Side-chain replacements in a minibinder against a rubrerythrin family protein

The target was a rubrerythrin family protein from Bacillales, or possibly one domain of it. Its site was mostly helical and combined aromatic and methionine side chains with many charged ones.

Target sequence: MDEKQRQRVIRELNRFLRGRYMGIHQYEYLISHAKEPKVRELLQEFQQHAKLGAQKIAKRIQDLGGQAVDGVGVMGELREWMQTFREPPQNSRDILHDALLGENKYGIHFSHRMVAGDLDEESKRIVDTVLEEDQKRVDQLKKQLQLLPTP

The binder had 65 residues, forming two helices joined by an acidic loop.

Starting sequence: SRVKRELSKAIFFFKFYLKILLLDVDDDDDDDDDDDDIKEKTVKDIKALRKEFKEDVKEILKQLQ

Computed backbone of the complex, before any changes:
Amino acid sequence: MDEKQRQRVIRELNRFLRGRYMGIHQYEYLISHAKEPKVRELLQEFQQHAKLGAQKIAKRIQDLGGQAVDGVGVMGELREWMQTFREPPQNSRDILHDALLGENKYGIHFSHRMVAGDLDEESKRIVDTVLEEDQKRVDQLKKQLQLLPTP
Amino acid sequence: SRVKRELSKAIFFFKFYLKILLLDVDDDDDDDDDDDDIKEKTVKDIKALRKEFKEDVKEILKQLQ
């Protein structure tokens, strides 16, 4: 892999990583509003797993000789989110629905666009692994929503 | 309402990812190398993001029907 390609891969992985950190912060927001212990613990589990995924991306950036962005870089956007959404999720169904939407649309579909087309094979494998883990969390959230008793 | 919340979320994430892509354009002011290729790929990514956002909004608004 030549130097120009390596720098492009680092750039794209950092674009992807910023989205990962935003997702981790979204979990923190939802956890803080989860009143039901089972829901809170599920979200804590998902957040921990998402942090491990972000670490895999950060490690790949570092192995390529780049500098991985950290989660502080998106704290301004998180603050804007909290101001924009003054009405927090009010119940377990709304919390799980917010988590599902965040993982499915904005974690998988939008963030995959951040890295389309320029990754070397190893970096692509790592991104695909992280996205597959995201899909498993999506599947679990869909199942949990189907088990809730209200419409 | 749920539709209003979903629409606000779609707008927020569109702006979030757009800002990320624009950071790459601002960093590439060097004229010597393949910087034009990087900018072109970034513009292509922005167009794709805009298309995804438009589809997202359509889907959300169908819930009002």

All structures and outcomes described here were computed predictions, untested by experiment. Each candidate was made from, and compared with, the best design so far, called the reference. Replacements were always in the binder, and residues in three-letter form belong to the target unless assigned to the binder.

Candidate 1 changed phenylalanine 13 to asparagine and glutamate 52 to aspartate. The phenylalanine, in the first helix, lay against Gln26 and Tyr106; the glutamate, in the second, touched Phe110 and paired with Arg113. Together the replacements left predicted binding about where it was, and neither was kept. The asparagine still touched Tyr106, and the aspartate held the Arg113 salt bridge and hydrogen-bonded to His109, perhaps offsetting the lost packing.

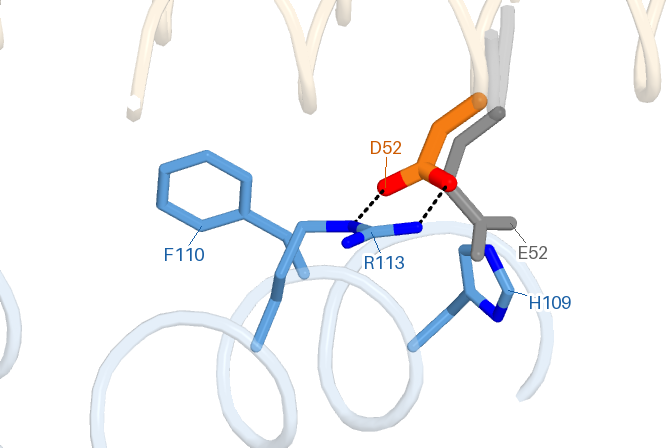
Glutamate 52 to aspartate, with the old side chain gray, the new one orange, and target His109, Phe110 and Arg113 blue. Each close-up shows one of several predicted models, with close polar atoms joined by dashes; the text follows the consensus of the predictions, so the two can differ.

Candidate 2 changed arginine 2 to glutamine and serine 8 to arginine, early in the first helix. The original arginine paired with Asp94 and touched His97, while the serine met Phe85. Predicted affinity was roughly maintained, and the reference stood. The glutamine only grazed Asp94 and His97, and the new arginine still met Phe85, suggesting that the lost salt bridge was dispensable or compensated.

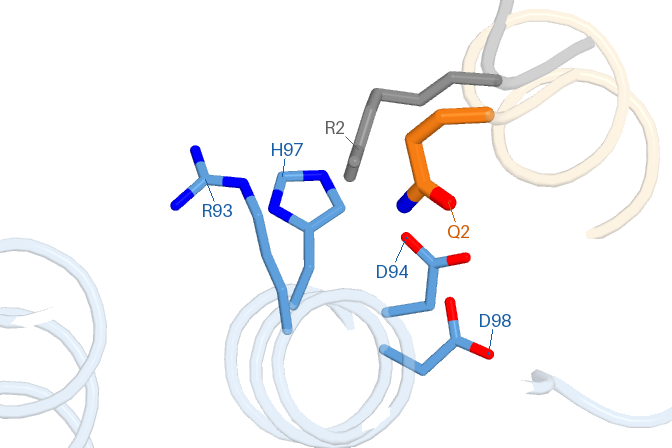
Arginine 2 to glutamine, with target Arg93, Asp94, His97 and Asp98.

Candidate 3 changed isoleucine 38 to phenylalanine in the second helix, where the isoleucine rested on Arg8 and Arg11. This was predicted to make a tighter binder, which became the reference. The ring reached Glu12 and Arg15 as well, and binder Asp35 in the loop gained a salt bridge to Arg11. A broad aromatic face probably covered the aliphatic stems of these charged residues better.

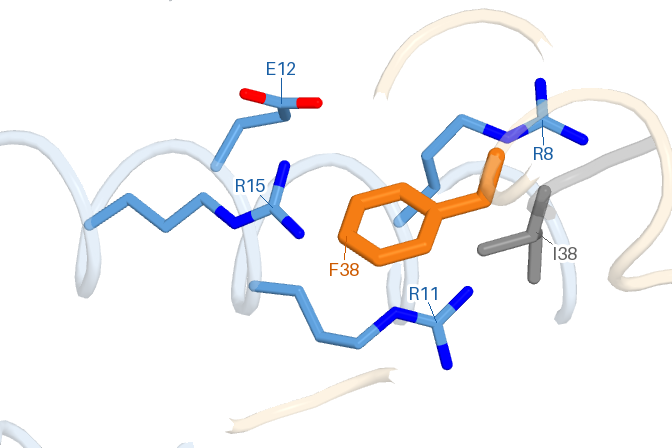
Isoleucine 38 to phenylalanine, with target Arg8, Arg11, Glu12 and Arg15.

Candidate 4 changed arginine 2 to glutamate, reversing a charge that paired with Asp94. In the prediction it looked like a worse binder than the reference and was dropped. The glutamate made no lasting target contact. Since neutral glutamine had been tolerated in candidate 2, repulsion from Asp94 and Asp98 was a plausible cause.

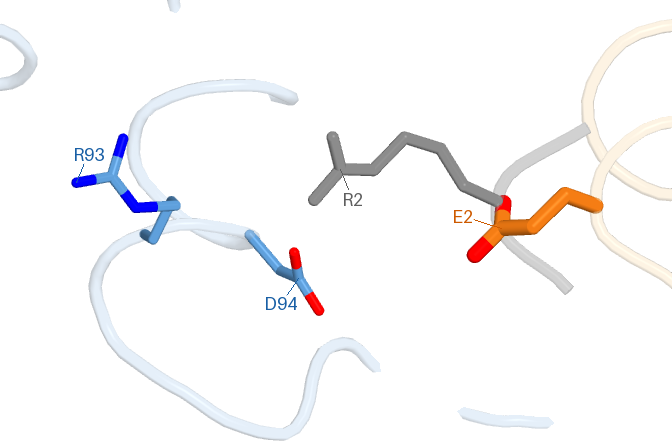
Arginine 2 to glutamate, with target Arg93 and Asp94.

Candidate 5 changed phenylalanine 16 to tyrosine in the first helix, where the ring sat against Gly19, Met22, Val74 and Glu77. The replacement was computed to be detrimental to binding and was not kept. The tyrosine hydrogen-bonded to the Arg18 backbone but left Gly19 and Glu77, so accommodating the hydroxyl may have displaced the ring.

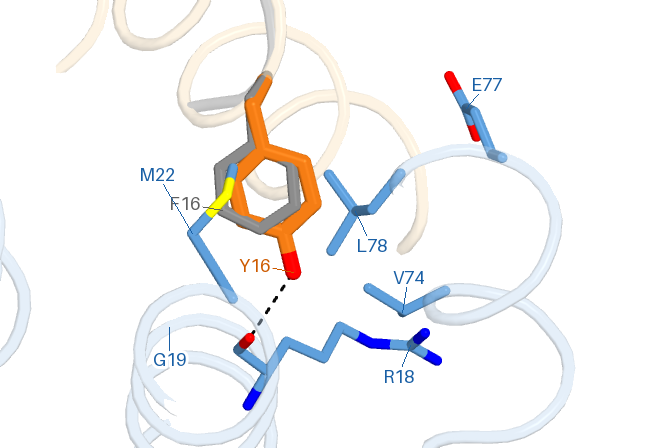
Phenylalanine 16 to tyrosine, with target Arg18, Gly19, Met22, Val74 and Glu77.

Candidate 6 changed lysine 41 to leucine in the second helix. The lysine, though near the like charge of Arg15, paired with Glu12, hydrogen-bonded to the Met114 backbone and touched Asp118. Placed in the reference, leucine shifted predicted binding very unfavorably and was discarded. The binder could not be positioned reliably, so its new contacts were unknown. The position probably needed a positive or hydrogen-bonding group.

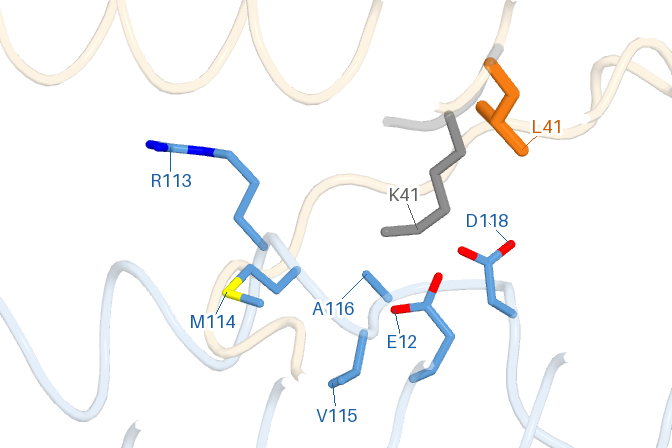
Lysine 41 to leucine, overlaid on the reference pose, with target Glu12, Met114 and Asp118.

Candidate 7 changed phenylalanine 16 to glutamate, at the contact with Gly19, Met22, Val74 and Glu77. Predicted affinity decreased sharply, and the reference stood. No dependable bound arrangement emerged. A carboxylate would presumably be costly to bury against nonpolar residues and beside Glu77.

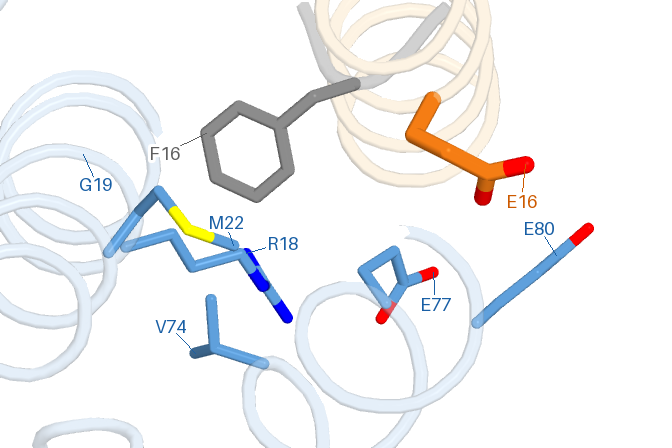
Phenylalanine 16 to glutamate, overlaid on the reference pose, with target Gly19, Met22, Val74 and Glu77.

Candidate 8 changed leucine 23 to tryptophan in the first helix and aspartate 56 to glutamine in the second. The leucine touched Arg18, and the aspartate paired with Lys105. The combination was predicted to make a much looser binder and was dropped. Its placement was uncertain; either crowding by tryptophan or loss of the salt bridge could have been responsible.

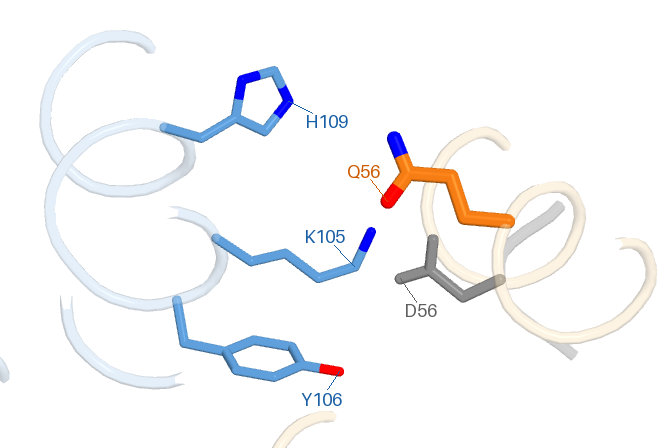
Aspartate 56 to glutamine, overlaid on the reference pose, with target Lys105, Tyr106 and His109.

Candidate 9 changed tyrosine 17 to leucine in the first helix. The tyrosine hydrogen-bonded to the backbone of target Tyr106 and lay against that residue, Phe110 and Met114. As modelled, the variant looked like a worse binder and was not kept. Leucine still touched Tyr106 and Phe110 but lost the hydrogen bond and Met114, which probably explained the decline.

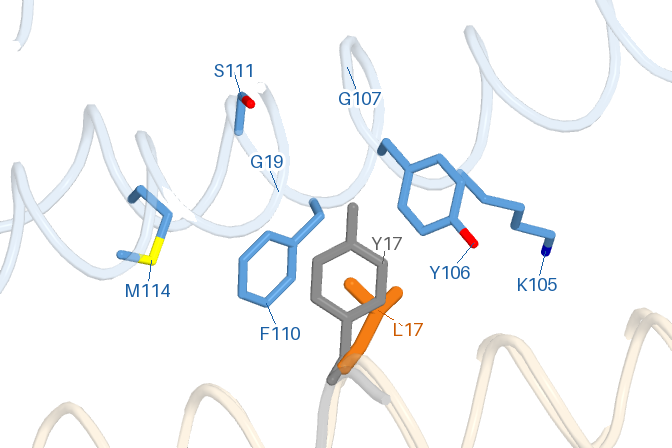
Tyrosine 17 to leucine, with target Tyr106, Phe110 and Met114.

Candidate 10 changed phenylalanine 16 to aspartate and lysine 41 to arginine. The ring occupied the patch around Met22, and the lysine engaged Glu12, Met114 and Asp118. The pair was predicted to be highly detrimental to binding and was discarded. No trustworthy pose was obtained. By analogy with candidate 7, the acid at position 16 was the likelier cause, although it was not tested alone.

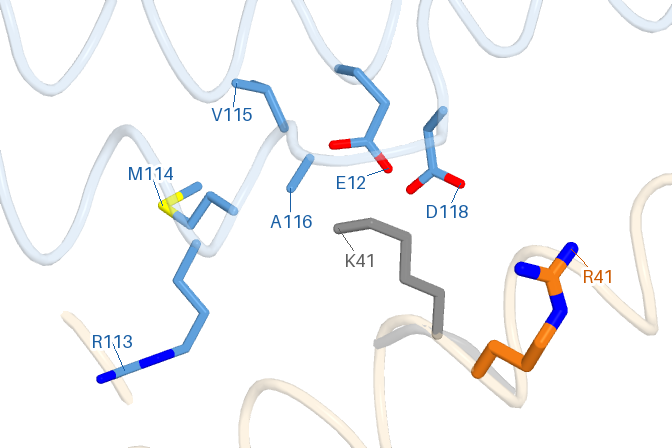
Lysine 41 to arginine, overlaid on the reference pose, with target Glu12, Met114 and Asp118.

Candidate 11 changed glutamate 6 to arginine and phenylalanine 38 to tyrosine. The glutamate, in the first helix, only brushed His97, while the ring covered Arg8, Arg11, Glu12 and Arg15. The replacements shifted predicted binding unfavorably and were not kept. The arginine hydrogen-bonded to His97 and the tyrosine to Glu12 and Arg15, but binder Asp35 lost its salt bridge to Arg11. These contacts did not clearly explain the decline.

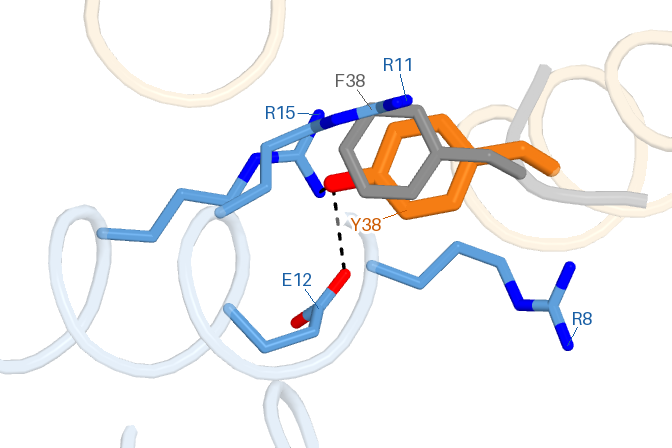
Phenylalanine 38 to tyrosine, with target Arg8, Arg11, Glu12 and Arg15.

Candidate 12 changed lysine 9 to leucine and lysine 41 to arginine. Binder Lys9, in the first helix, lay against Leu101 and Tyr106, and binder Lys41 engaged Glu12, Met114 and Asp118. Predicted affinity increased greatly, and both replacements entered the reference. The leucine settled against Trp81 and Phe85, and the arginine formed a salt bridge with Asp118. Leucine probably suited that aromatic surface while arginine preserved a useful charge, but their contributions could not be separated.

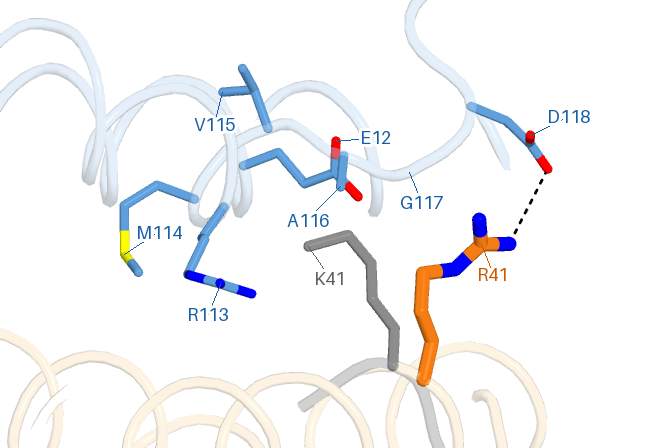
Lysine 41 to arginine, with target Glu12, Met114 and Asp118.

Candidate 13 changed leucine 21 to tyrosine in the first helix and alanine 48 to glutamine in the second. The leucine touched Arg15 and Met114, and the alanine scarcely reached Arg113. The binder was predicted to be neither tighter nor looser, and the reference stood. The tyrosine kept Met114 and hydrogen-bonded through its backbone to Arg15, while the glutamine leaned on Arg113. Salt bridges lost elsewhere, to Arg8 and Lys105, may have cancelled these gains.

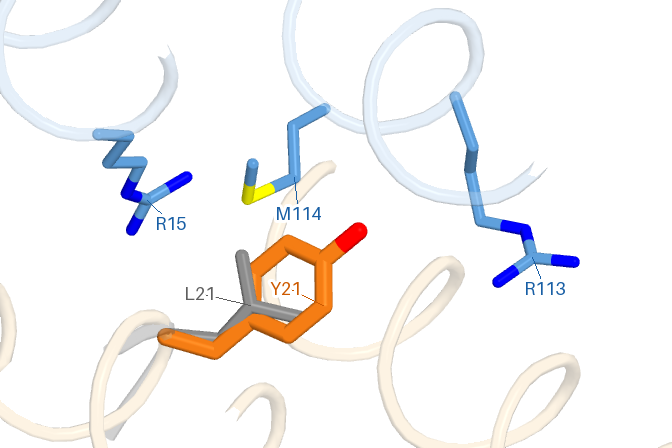
Leucine 21 to tyrosine, with target Arg15, Arg113 and Met114.

Candidate 14 combined leucine 21 to tyrosine, at the same Arg15 and Met114 contact, with glutamate 52 to aspartate. The glutamate now paired with Lys105 and Arg113, hydrogen-bonded to His109 and touched Phe110. In the prediction the variant looked like neither a better nor a worse binder and was not kept. The tyrosine behaved as before, and the aspartate retained only Phe110 and Arg113. New contacts elsewhere, such as binder Tyr17 resting on Tyr106, may have compensated.

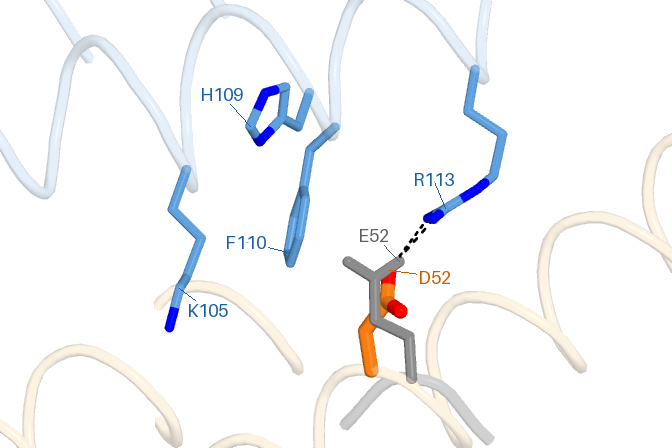
Glutamate 52 to aspartate, with target Lys105, His109, Phe110 and Arg113.

Candidate 15 changed tyrosine 17 to phenylalanine. The tyrosine hydrogen-bonded to the Tyr106 backbone and touched Phe110 and Met114. The replacement was computed to be strongly detrimental to binding and was dropped. The ring lay against Tyr106, Phe110 and Met114, but the hydrogen bond was gone, as was that between the binder's Ala10 backbone and Tyr106. Together with candidate 9, this suggested that nonpolar packing could not substitute for the hydroxyl.

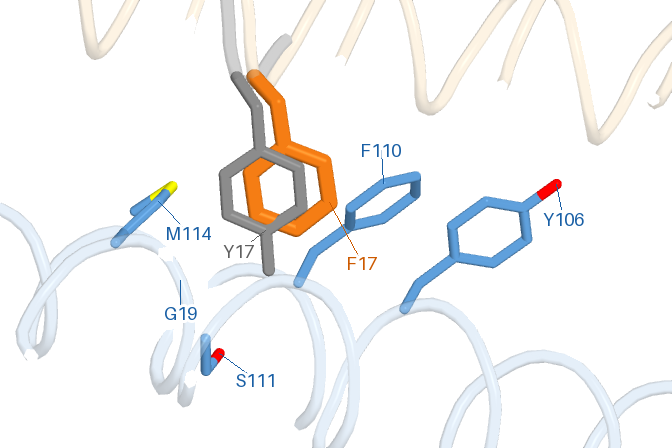
Tyrosine 17 to phenylalanine, with target Tyr106, Phe110, Ser111 and Met114.

Candidate 16 changed glutamate 6 to leucine and aspartate 45 to glutamine. The glutamate now hydrogen-bonded to His97, and the aspartate, in the second helix, lightly contacted Arg15 and Arg113. The pair shifted predicted binding unfavorably, and the reference stood. The leucine met His97, Asp98 and Leu101, and the glutamine hydrogen-bonded to Arg15 and the Arg113 backbone. Losing the hydrogen bonds to His97 and from binder Ala10 to Tyr106 may have outweighed these additions.

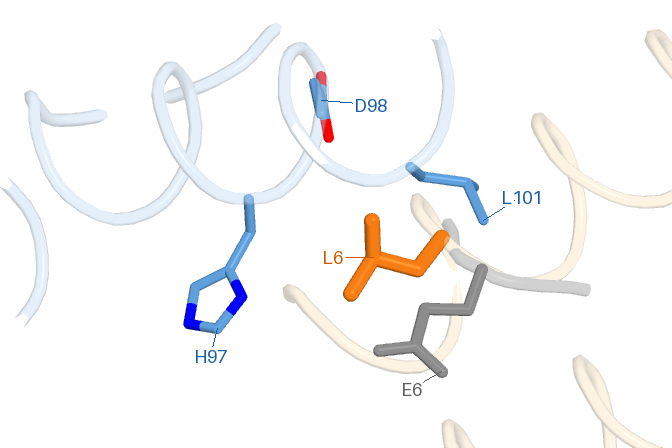
Glutamate 6 to leucine, with target His97, Asp98 and Leu101.

Candidate 17 changed glutamate 52 to tyrosine, at the contact with Lys105, His109, Phe110 and Arg113. Predicted affinity decreased, and the replacement was discarded. The ring rested on Lys105, Phe110 and Arg113 without the salt bridges or the His109 hydrogen bond, suggesting that this basic patch preferred an acid.

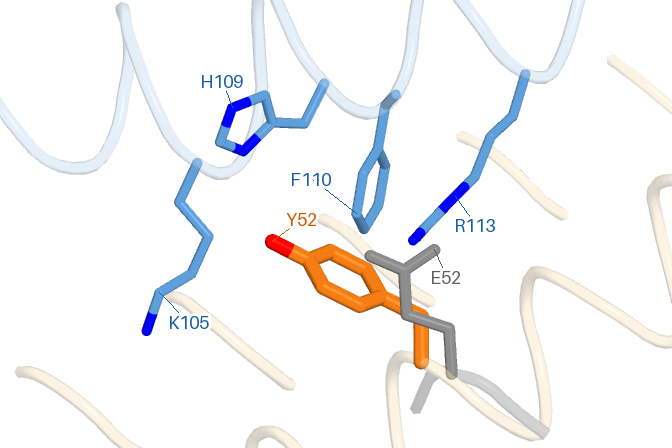
Glutamate 52 to tyrosine, with target Lys105, His109, Phe110 and Arg113.

Candidate 18 changed glutamate 52 to aspartate alone, shortening the side chain that paired with Lys105 and Arg113. As modelled, it looked like a worse binder and was not kept. The aspartate held Phe110 and Arg113 but lost Lys105 and His109, probably for lack of reach. It had been tolerated in candidates 1 and 14, where the accompanying replacements, or the earlier reference in candidate 1, may have masked the cost.

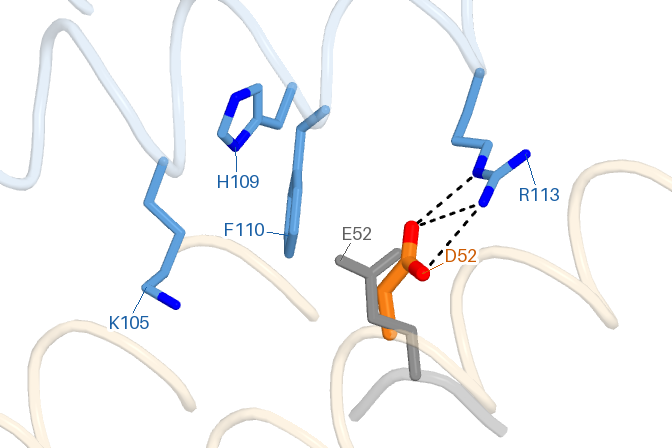
Glutamate 52 to aspartate, with target Lys105, His109, Phe110 and Arg113.

The best design overall was candidate 12, carrying lysine 9 to leucine, isoleucine 38 to phenylalanine and lysine 41 to arginine. It was predicted to bind far better than the starting design, with a confidently modelled interface.

Final sequence: SRVKRELSLAIFFFKFYLKILLLDVDDDDDDDDDDDDFKERTVKDIKALRKEFKEDVKEILKQLQ

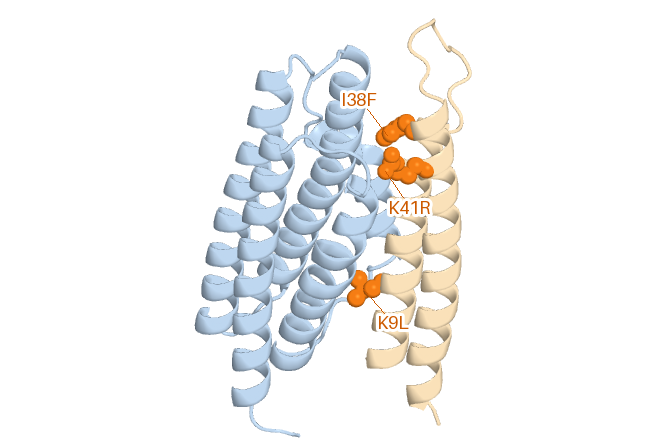
The final complex, with the target pale blue, the binder pale orange and side chains differing from the start as orange spheres.

On the binder's first helix, the predictions favored phenylalanine at position 16 against Gly19 and Met22, and tyrosine at 17 to hydrogen-bond with the Tyr106 backbone. On the second, they favored phenylalanine at 38 across Arg8, Arg11, Glu12 and Arg15, and glutamate at 52, long enough to span Lys105 and Arg113. Leucine at 9, against Trp81 and Phe85, and arginine at 41, facing Asp118, were favored as a pair. The predictions disfavored acids at 2 or 16, an added hydroxyl at 16, loss of the hydroxyl at 17, leucine in place of the positive charge at 41, and a shorter acid or an aromatic ring at 52. Extra hydrogen bonds did not by themselves signal better predicted binding.